# Side-chain replacements in a minibinder against a Deinococcus DUF2924 protein

The target was a DUF2924 domain-containing protein from Deinococcus, possibly a single domain of it, and the starting design was a 67-residue minibinder.

Target sequence: MNIDIDFEVYKALTAELHDEHDTYNNVIRRLLGLHPSAQPAAAGPQASWFGYDVTLPVGTQLRTSYKKTERIGTVKADGLELDGEVYPSLSAAAISIVGQNTNGWTFWKYHDAATRSWKPMMALR

Starting design: SPNLYILIFEKGKKKPLLIPLVVPPNAPRPYLERVLKRELKKRGIKKYKASFWKEDDGYILITVNVQ

Folding the sequences together gives this model.
């Protein structure tokens, strides 16, 4: 579940975080007089560099198979990390493997827990 | 912030060199070719094949395979 807030609200909520383990959900719960959530959260850092209103938690692993070799990229706040390099987009990361123009949205796959299967990133758009 | 990325593939190197750059939005192809030539000259790269890709979100990717 997500809500849209403006920068002024975001800044004010950020000022109410107690430490690096606190979450915005807990800040809002405290302000509303609710008990803190026990769920630690899907509320960890989120990456949104993908565009298309797609977000994934930082640390999410994406995978591909190319020439019978599995490759794994790790979602960072500012791109996809592969072999110690952070690429700014799915296609840049795909090109780094293939060596030619490659659509990263079809090249990279994420694990969909609901179906327990790996799906192309395009499915999140 | 960077909106152009050049990926340079050289023989014997396991991963490409990634060069982030800032260019005007909607820069025409001849401008991008001049920027590319300048960056490759700095690096002593004379023979190469290049491919251009414009992503929907405005990033420009140039893939360079050094010959």
């Amino acid at each position: 579940m997500n809500i849209d807030i403006d920068f002024e609200v975001y800044k004010a909520l950020t000022a109410e975080l107690h430490d690096e383990h606190d979450t915005y959900n807990n800040v809002i719960r405290r302000l509303l007089g609710l008990h803190p959530s026990a769920q630690p959260a899907a509320a960890g850092p989120q990456a949104s560099w993908f565009g298309y209103d797609v977000t994934l938690p930082v640390g999410t692993q994406l995978r591909t198979s190319y020439k019978k070799t599995e490759r794994i990229g790790t979602v960072k706040a500012d791109g996809l990390e592969l072999d110690g390099e952070v690429y700014p987009s799915l296609s840049a990361a795909a090109i780094s493997i293939v060596g030619q123009n490659t659509n990263g949205w079809t090249f990279w796959k994420y694990h969909d827990a609901a179906t327990r299967s790996w799906k192309p990133m395009m499915a999140l758009r | 912030s960077p909106n152009l990325y050049i990926l340079i593939f050289e023989k014997g190197k396991k991963k490409p060199l990634l060069i982030p750059l800032v260019v005007p939005p909607n820069a025409p192809r001849p401008y991008l070719e001049r920027v590319l030539k300048r960056e490759l000259k700095k690096r002593g790269i004379k023979k190469y094949k290049a491919s251009f890709w414009k992503e929907d979100d405005g990033y420009i990717l140039i893939t360079v395979n050094v010959q």

All structures and binding effects described here came from computational prediction, not laboratory measurement.

The binder laid its four strands against a target helix and the surrounding strand and loops. Binder L7, F9, L61 and T63 gathered around target I95 in that helix. To one side, binder Y5 and Y59 met target P88, L18 lay against target E85 and Y87, and K15 hydrogen-bonded to the backbone of target D83. Elsewhere, binder F52, W53 and N65 reached the target loop from G99 to N103, while binder E55 hydrogen-bonded to target S89 and S91, and binder D56 to target Y52.

Each design made one replacement in the running best, initially the starting design.

## Design 1: F52L

F52L appeared, in the prediction, to impair binding to the target. Binder F52, in the third strand, had hydrogen-bonded through its backbone to target N101. L52 hardly reached that residue, and binder E55 lost its hydrogen bond to target S91. Since leucine has the same backbone, the ring may have helped indirectly by holding the strand in place. The starting design remained the running best.

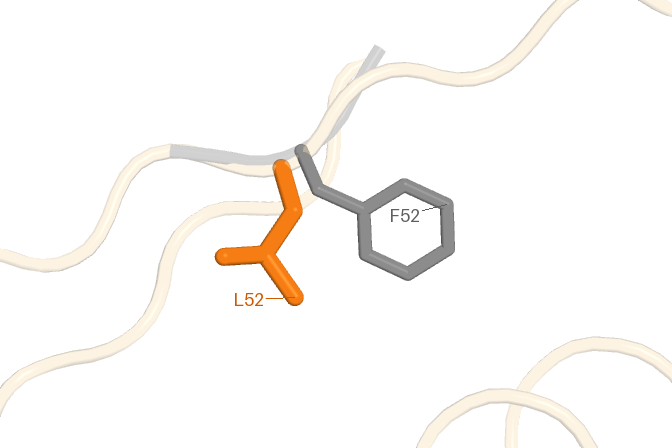
F52L, with the old side chain in gray and the new in orange; target residues, blue in these close-ups, are too distant to appear here. Only one of the repeated predictions is pictured each time, with dashes for its possible hydrogen bonds; only those that persist from model to model count as bonds in the text.

## Design 2: Y5F

Following Y5F, the binder was predicted to bind the target more tightly. In the first strand, both the old and new rings rested against target P88, a favorable pairing of an aromatic face with proline. Binder W53 also gained contact with target S91 and I95. Removing the hydroxyl may have let the sheet settle closer while preserving the ring's fit. Y5F was carried forward into the new running best.

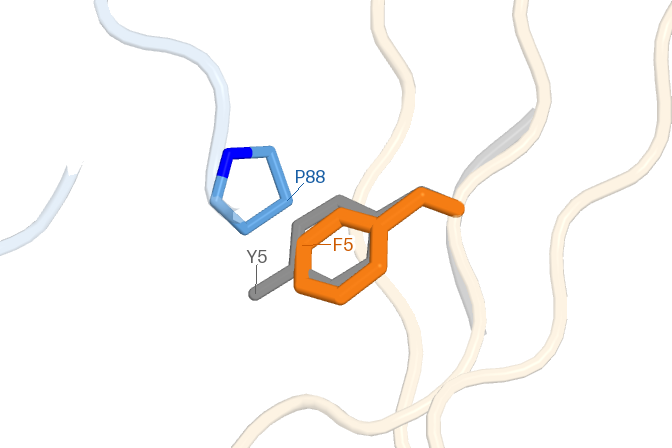
Y5F beside target P88.

## Design 3: F9N

The predicted outcome of F9N for engagement of the target was a large loss. Binder F9, also in the first strand, had covered target I95, S96 and G99, where the helix gives way to a loop. With asparagine, the complex could not be modelled reliably. A short, polar amide was probably a poor substitute for a broad, nonpolar ring. F9 stayed.

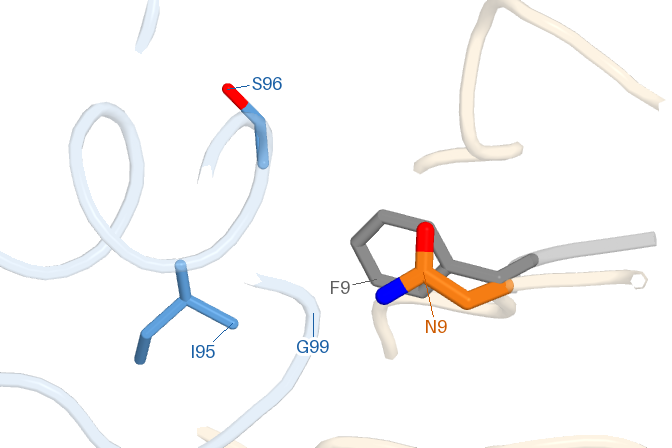
F9N with target I95, S96 and G99.

## Design 4: K15Y

K15Y appeared to impair predicted binding severely. In the running best, this binder loop lysine hydrogen-bonded to the backbone of target D83 and formed a salt bridge with target E85. Tyrosine still touched and hydrogen-bonded to D83, but the salt bridge vanished, and binder L18 lost contact with target Y87. This acidic edge seemed to suit a positive charge better than a neutral ring. K15 was kept.

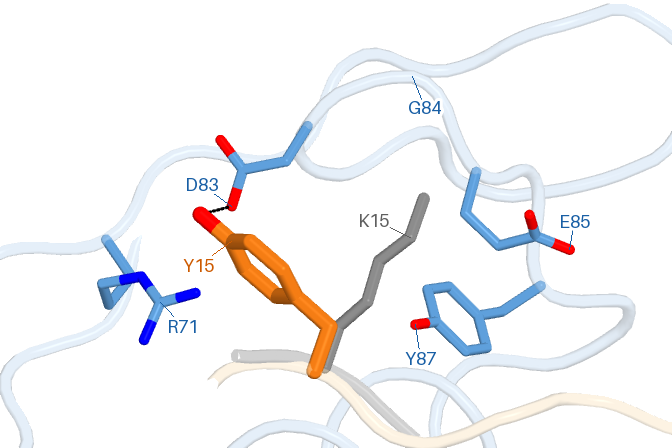
K15Y with target R71, D83, G84, E85 and Y87.

## Design 5: E55P

Following E55P, the binder was expected to bind much less tightly. Binder E55, in the third strand, had hydrogen-bonded to target S89 and S91. Proline merely leaned against S91, and the backbone hydrogen bond from binder F52 to target N101 disappeared too. Proline has neither a polar side chain nor a backbone NH, so it may have both stranded the serines and distorted the strand. The replacement was dropped.

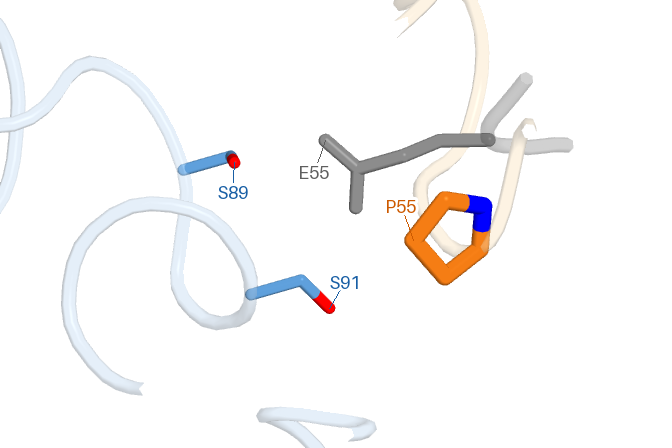
E55P near target S89 and S91.

## Design 6: F9H

The computed outcome of F9H was a steep loss of engagement. The binder's phenyl ring over target I95, S96 and G99 became an imidazole, and no dependable binding arrangement emerged. Histidine is aromatic but smaller and more polar, which suggested that aromaticity alone was insufficient. The running best was unchanged.

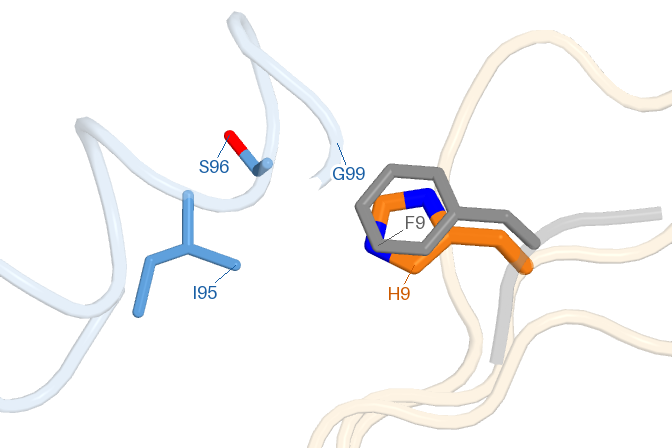
F9H alongside target I95, S96 and G99.

## Design 7: F9E

F9E appeared to weaken modelled binding drastically. The prediction could not place the binder with confidence. Target I95, S96 and G99 offered no positive charge to pair with glutamate, so burying a carboxylate where the ring had been would probably cost hydration with little return. F9 was retained.

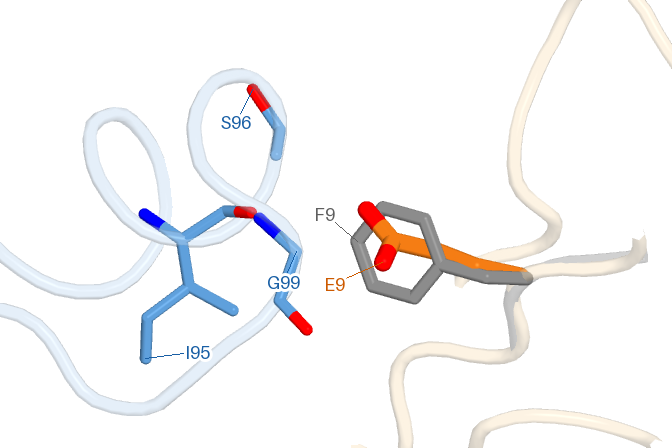
F9E laid onto the earlier design's pose, with target I95, S96 and G99.

## Design 8: W53Q

Following W53Q, the binder was predicted to bind far less tightly. Binder W53, in the third strand, had spanned target S91 and I95 in the helix and N101, T102 and N103 in the loop. Glutamine gave no trustworthy complex. Despite the polar neighbors, this position may have needed a nonpolar side chain. W53Q was set aside.

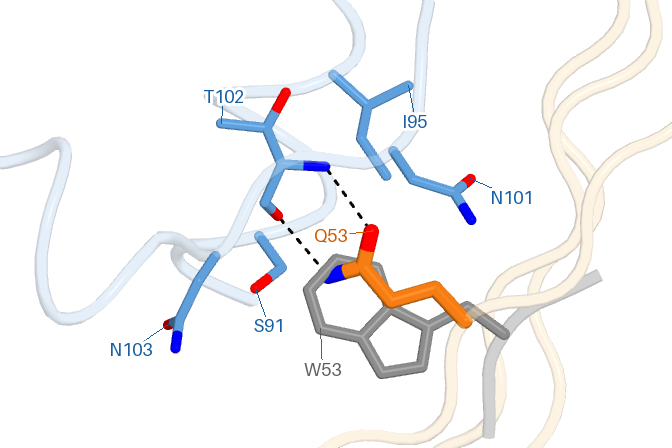
W53Q with target S91, I95, N101, T102 and N103.

## Design 9: T63I

The modelled outcome of T63I for engagement was a large loss. In the running best, binder T63 in the fourth strand touched target I95 and hydrogen-bonded to target N101. Isoleucine contacted I95, Q100 and N101 but had no hydroxyl for that bond. The hydrogen bonds from binder F52 to target N101 and from binder E55 to target S91 also disappeared. Extra nonpolar contact apparently could not make up for the disturbed polar network, and T63 stayed.

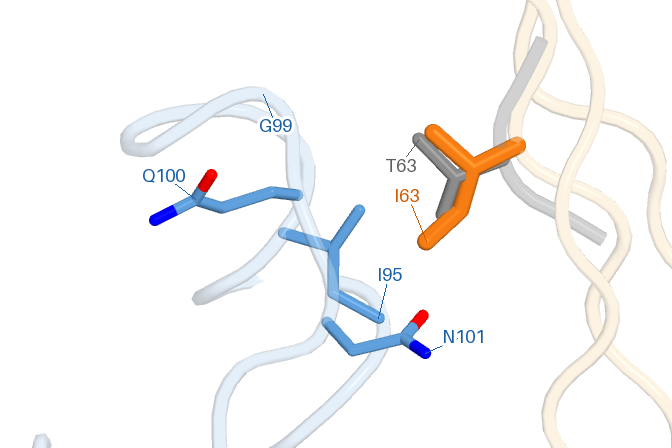
T63I among target I95, G99, Q100 and N101.

## Design 10: L18R

L18R appeared to impair computed binding heavily. Binder L18, in the second strand, had rested against E85 and Y87 on the target's strand. Arginine might in principle have paired with E85, but the binder's position became uncertain. A compact nonpolar side chain probably suited the surface beside Y87 better than a long, charged one. L18 was retained.

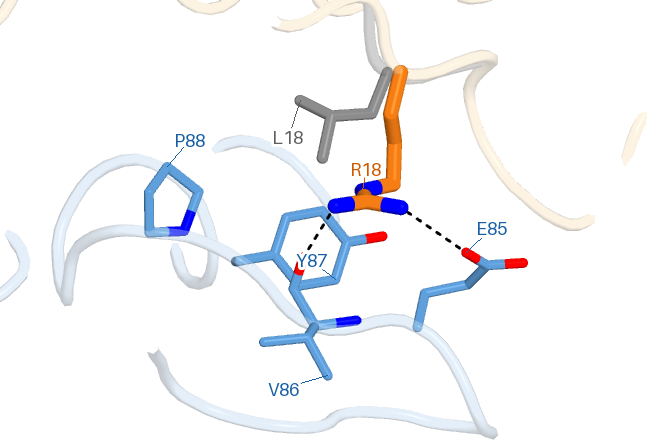
L18R next to target E85, V86, Y87 and P88.

## Design 11: F9K

Following F9K, the binder was expected to hold the target much more weakly. The binder ring's contacts with target I95, S96 and G99 gave way to an unreliable model of the complex. Lysine fared poorly just as glutamate had, suggesting that this uncharged patch suited neither sign of charge. The running best stood.

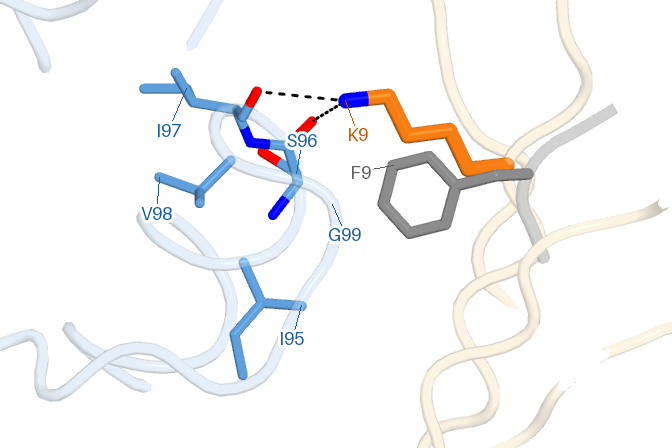
F9K with target I95, S96, I97, V98 and G99.

## Design 12: F5W

The predicted outcome of F5W was a major loss of engagement. Tryptophan still met target P88, and binder D56 gained contact with target Y52. However, binder L7 lost target S96, and binder W53 lost the contacts with target S91 and I95 that had arrived with Y5F. The larger indole may have propped the sheet away from the helix, consistent with the smallest ring tried here faring best. F5 was kept.

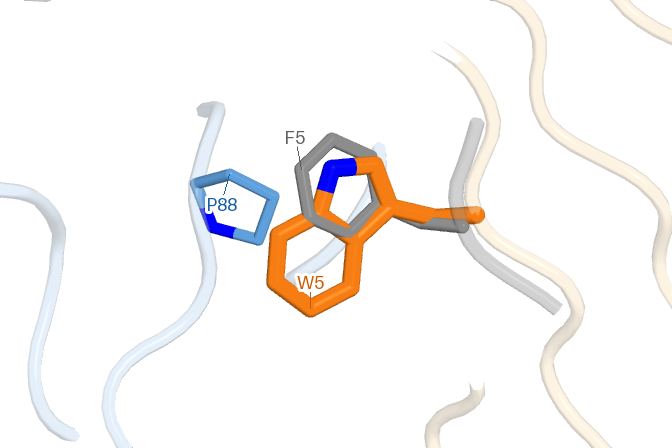
F5W against target P88.

## Design 13: F9Y

F9Y appeared to impair predicted binding sharply. Tyrosine added only a hydroxyl to the binder ring covering target I95, S96 and G99, yet no credible complex resulted. The site may have had no room for that group, or no partner for it once buried. F9 remained.

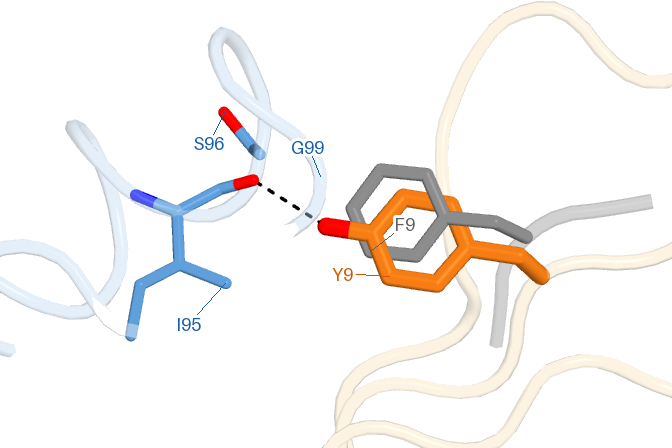
F9Y facing target I95, S96 and G99.

## Design 14: W53M

Following W53M, the binder was predicted to bind more tightly. Methionine kept the tryptophan's contacts with target S91 and N101 but gave up I95, T102 and N103, while binder D56 gained contact with target Y52. The smaller footprint did not itself explain the gain. Given the result with glutamine, a flexible but nonpolar side chain may have fitted most easily. W53M joined Y5F in the running best.

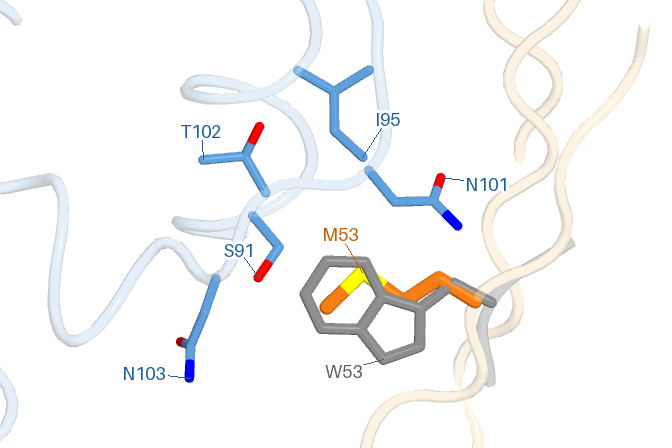
W53M with target S91, I95, N101, T102 and N103.

## Design 15: F9M

The computed outcome of F9M for engagement was a large loss. Methionine reached the same target residues as the ring: I95, S96 and G99. Around it, binder L7 exchanged target Y87 and S96 for A92, binder P16 gained target Y87, and binder K15 lost its hydrogen bond to the backbone of target D83. Together with the other replacements here, this suggested that phenylalanine's flat, rigid shape mattered as well as its nonpolar character. F9M was discarded.

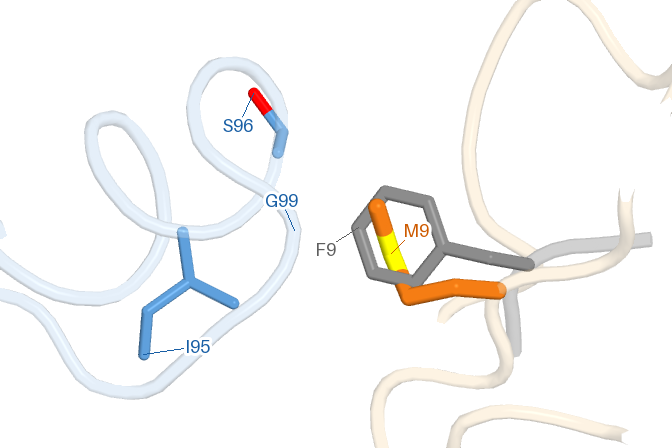
F9M over target I95, S96 and G99.

## Design 16: E55D

E55D appeared, in the prediction, to improve binding. The shorter acid kept the hydrogen bond to target S89 and touched target S91 without bonding to it. In the adjoining binder loop, D56 gained contact with target W105 and a salt bridge to target R125, and D57 hydrogen-bonded to the backbone of target G51. In exchange, D56 lost its hydrogen bond to target Y52, binder L7 lost target Y87, and binder M53 lost target S91. Unlike proline, aspartate preserved a polar anchor, and its shorter reach may have drawn the loop inward. E55D was carried forward.

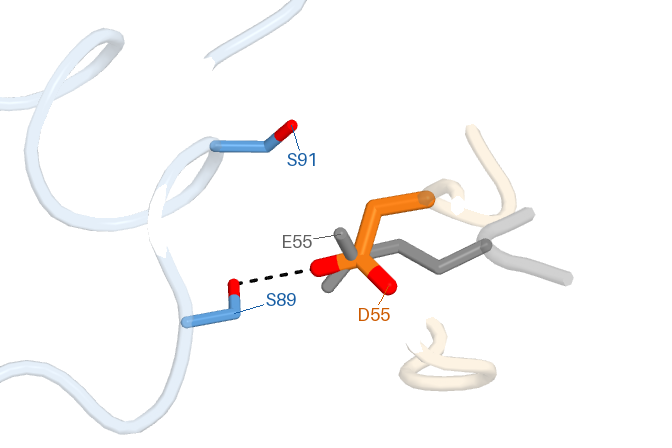
E55D beside target S89 and S91.

## The best design overall

The best design combined Y5F, W53M and E55D. Its interface was modelled with confidence, and its predicted binding was far better than that of the starting design.

Final sequence: SPNLFILIFEKGKKKPLLIPLVVPPNAPRPYLERVLKRELKKRGIKKYKASFMKDDDGYILITVNVQ

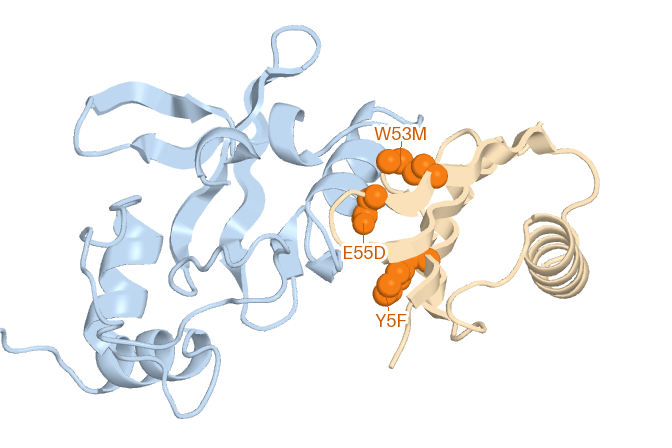
The whole final complex, with the target in pale blue, the binder in pale orange and side chains that differ from the start as orange spheres.

## What the predictions favored against this target

The predictions favored a closely fitted nonpolar center. Binder position 9 needed phenylalanine over target I95, S96 and G99, since polar, charged, hydroxylated and flexible substitutes all fared far worse. Binder L7 and L61 also covered I95, though neither was varied. Phenylalanine suited binder position 5 against target P88, leucine suited position 18 beside target Y87, and methionine suited position 53 near target N101.

Around that center, they favored specific polar contacts: binder K15 at the acidic edge by target D83, the T63 hydroxyl and F52 backbone at target N101, and D55 at target S89, with binder D56 and D57 reaching target R125, W105 and G51.

They argued against extra bulk at binder position 5, charge at 9 or 18, glutamine at 53 and proline at 55, and against giving up the charge at 15, the ring at 52 or the hydroxyl at 63. Side-chain fit and well-placed polar partners seemed to matter more than touching additional target residues.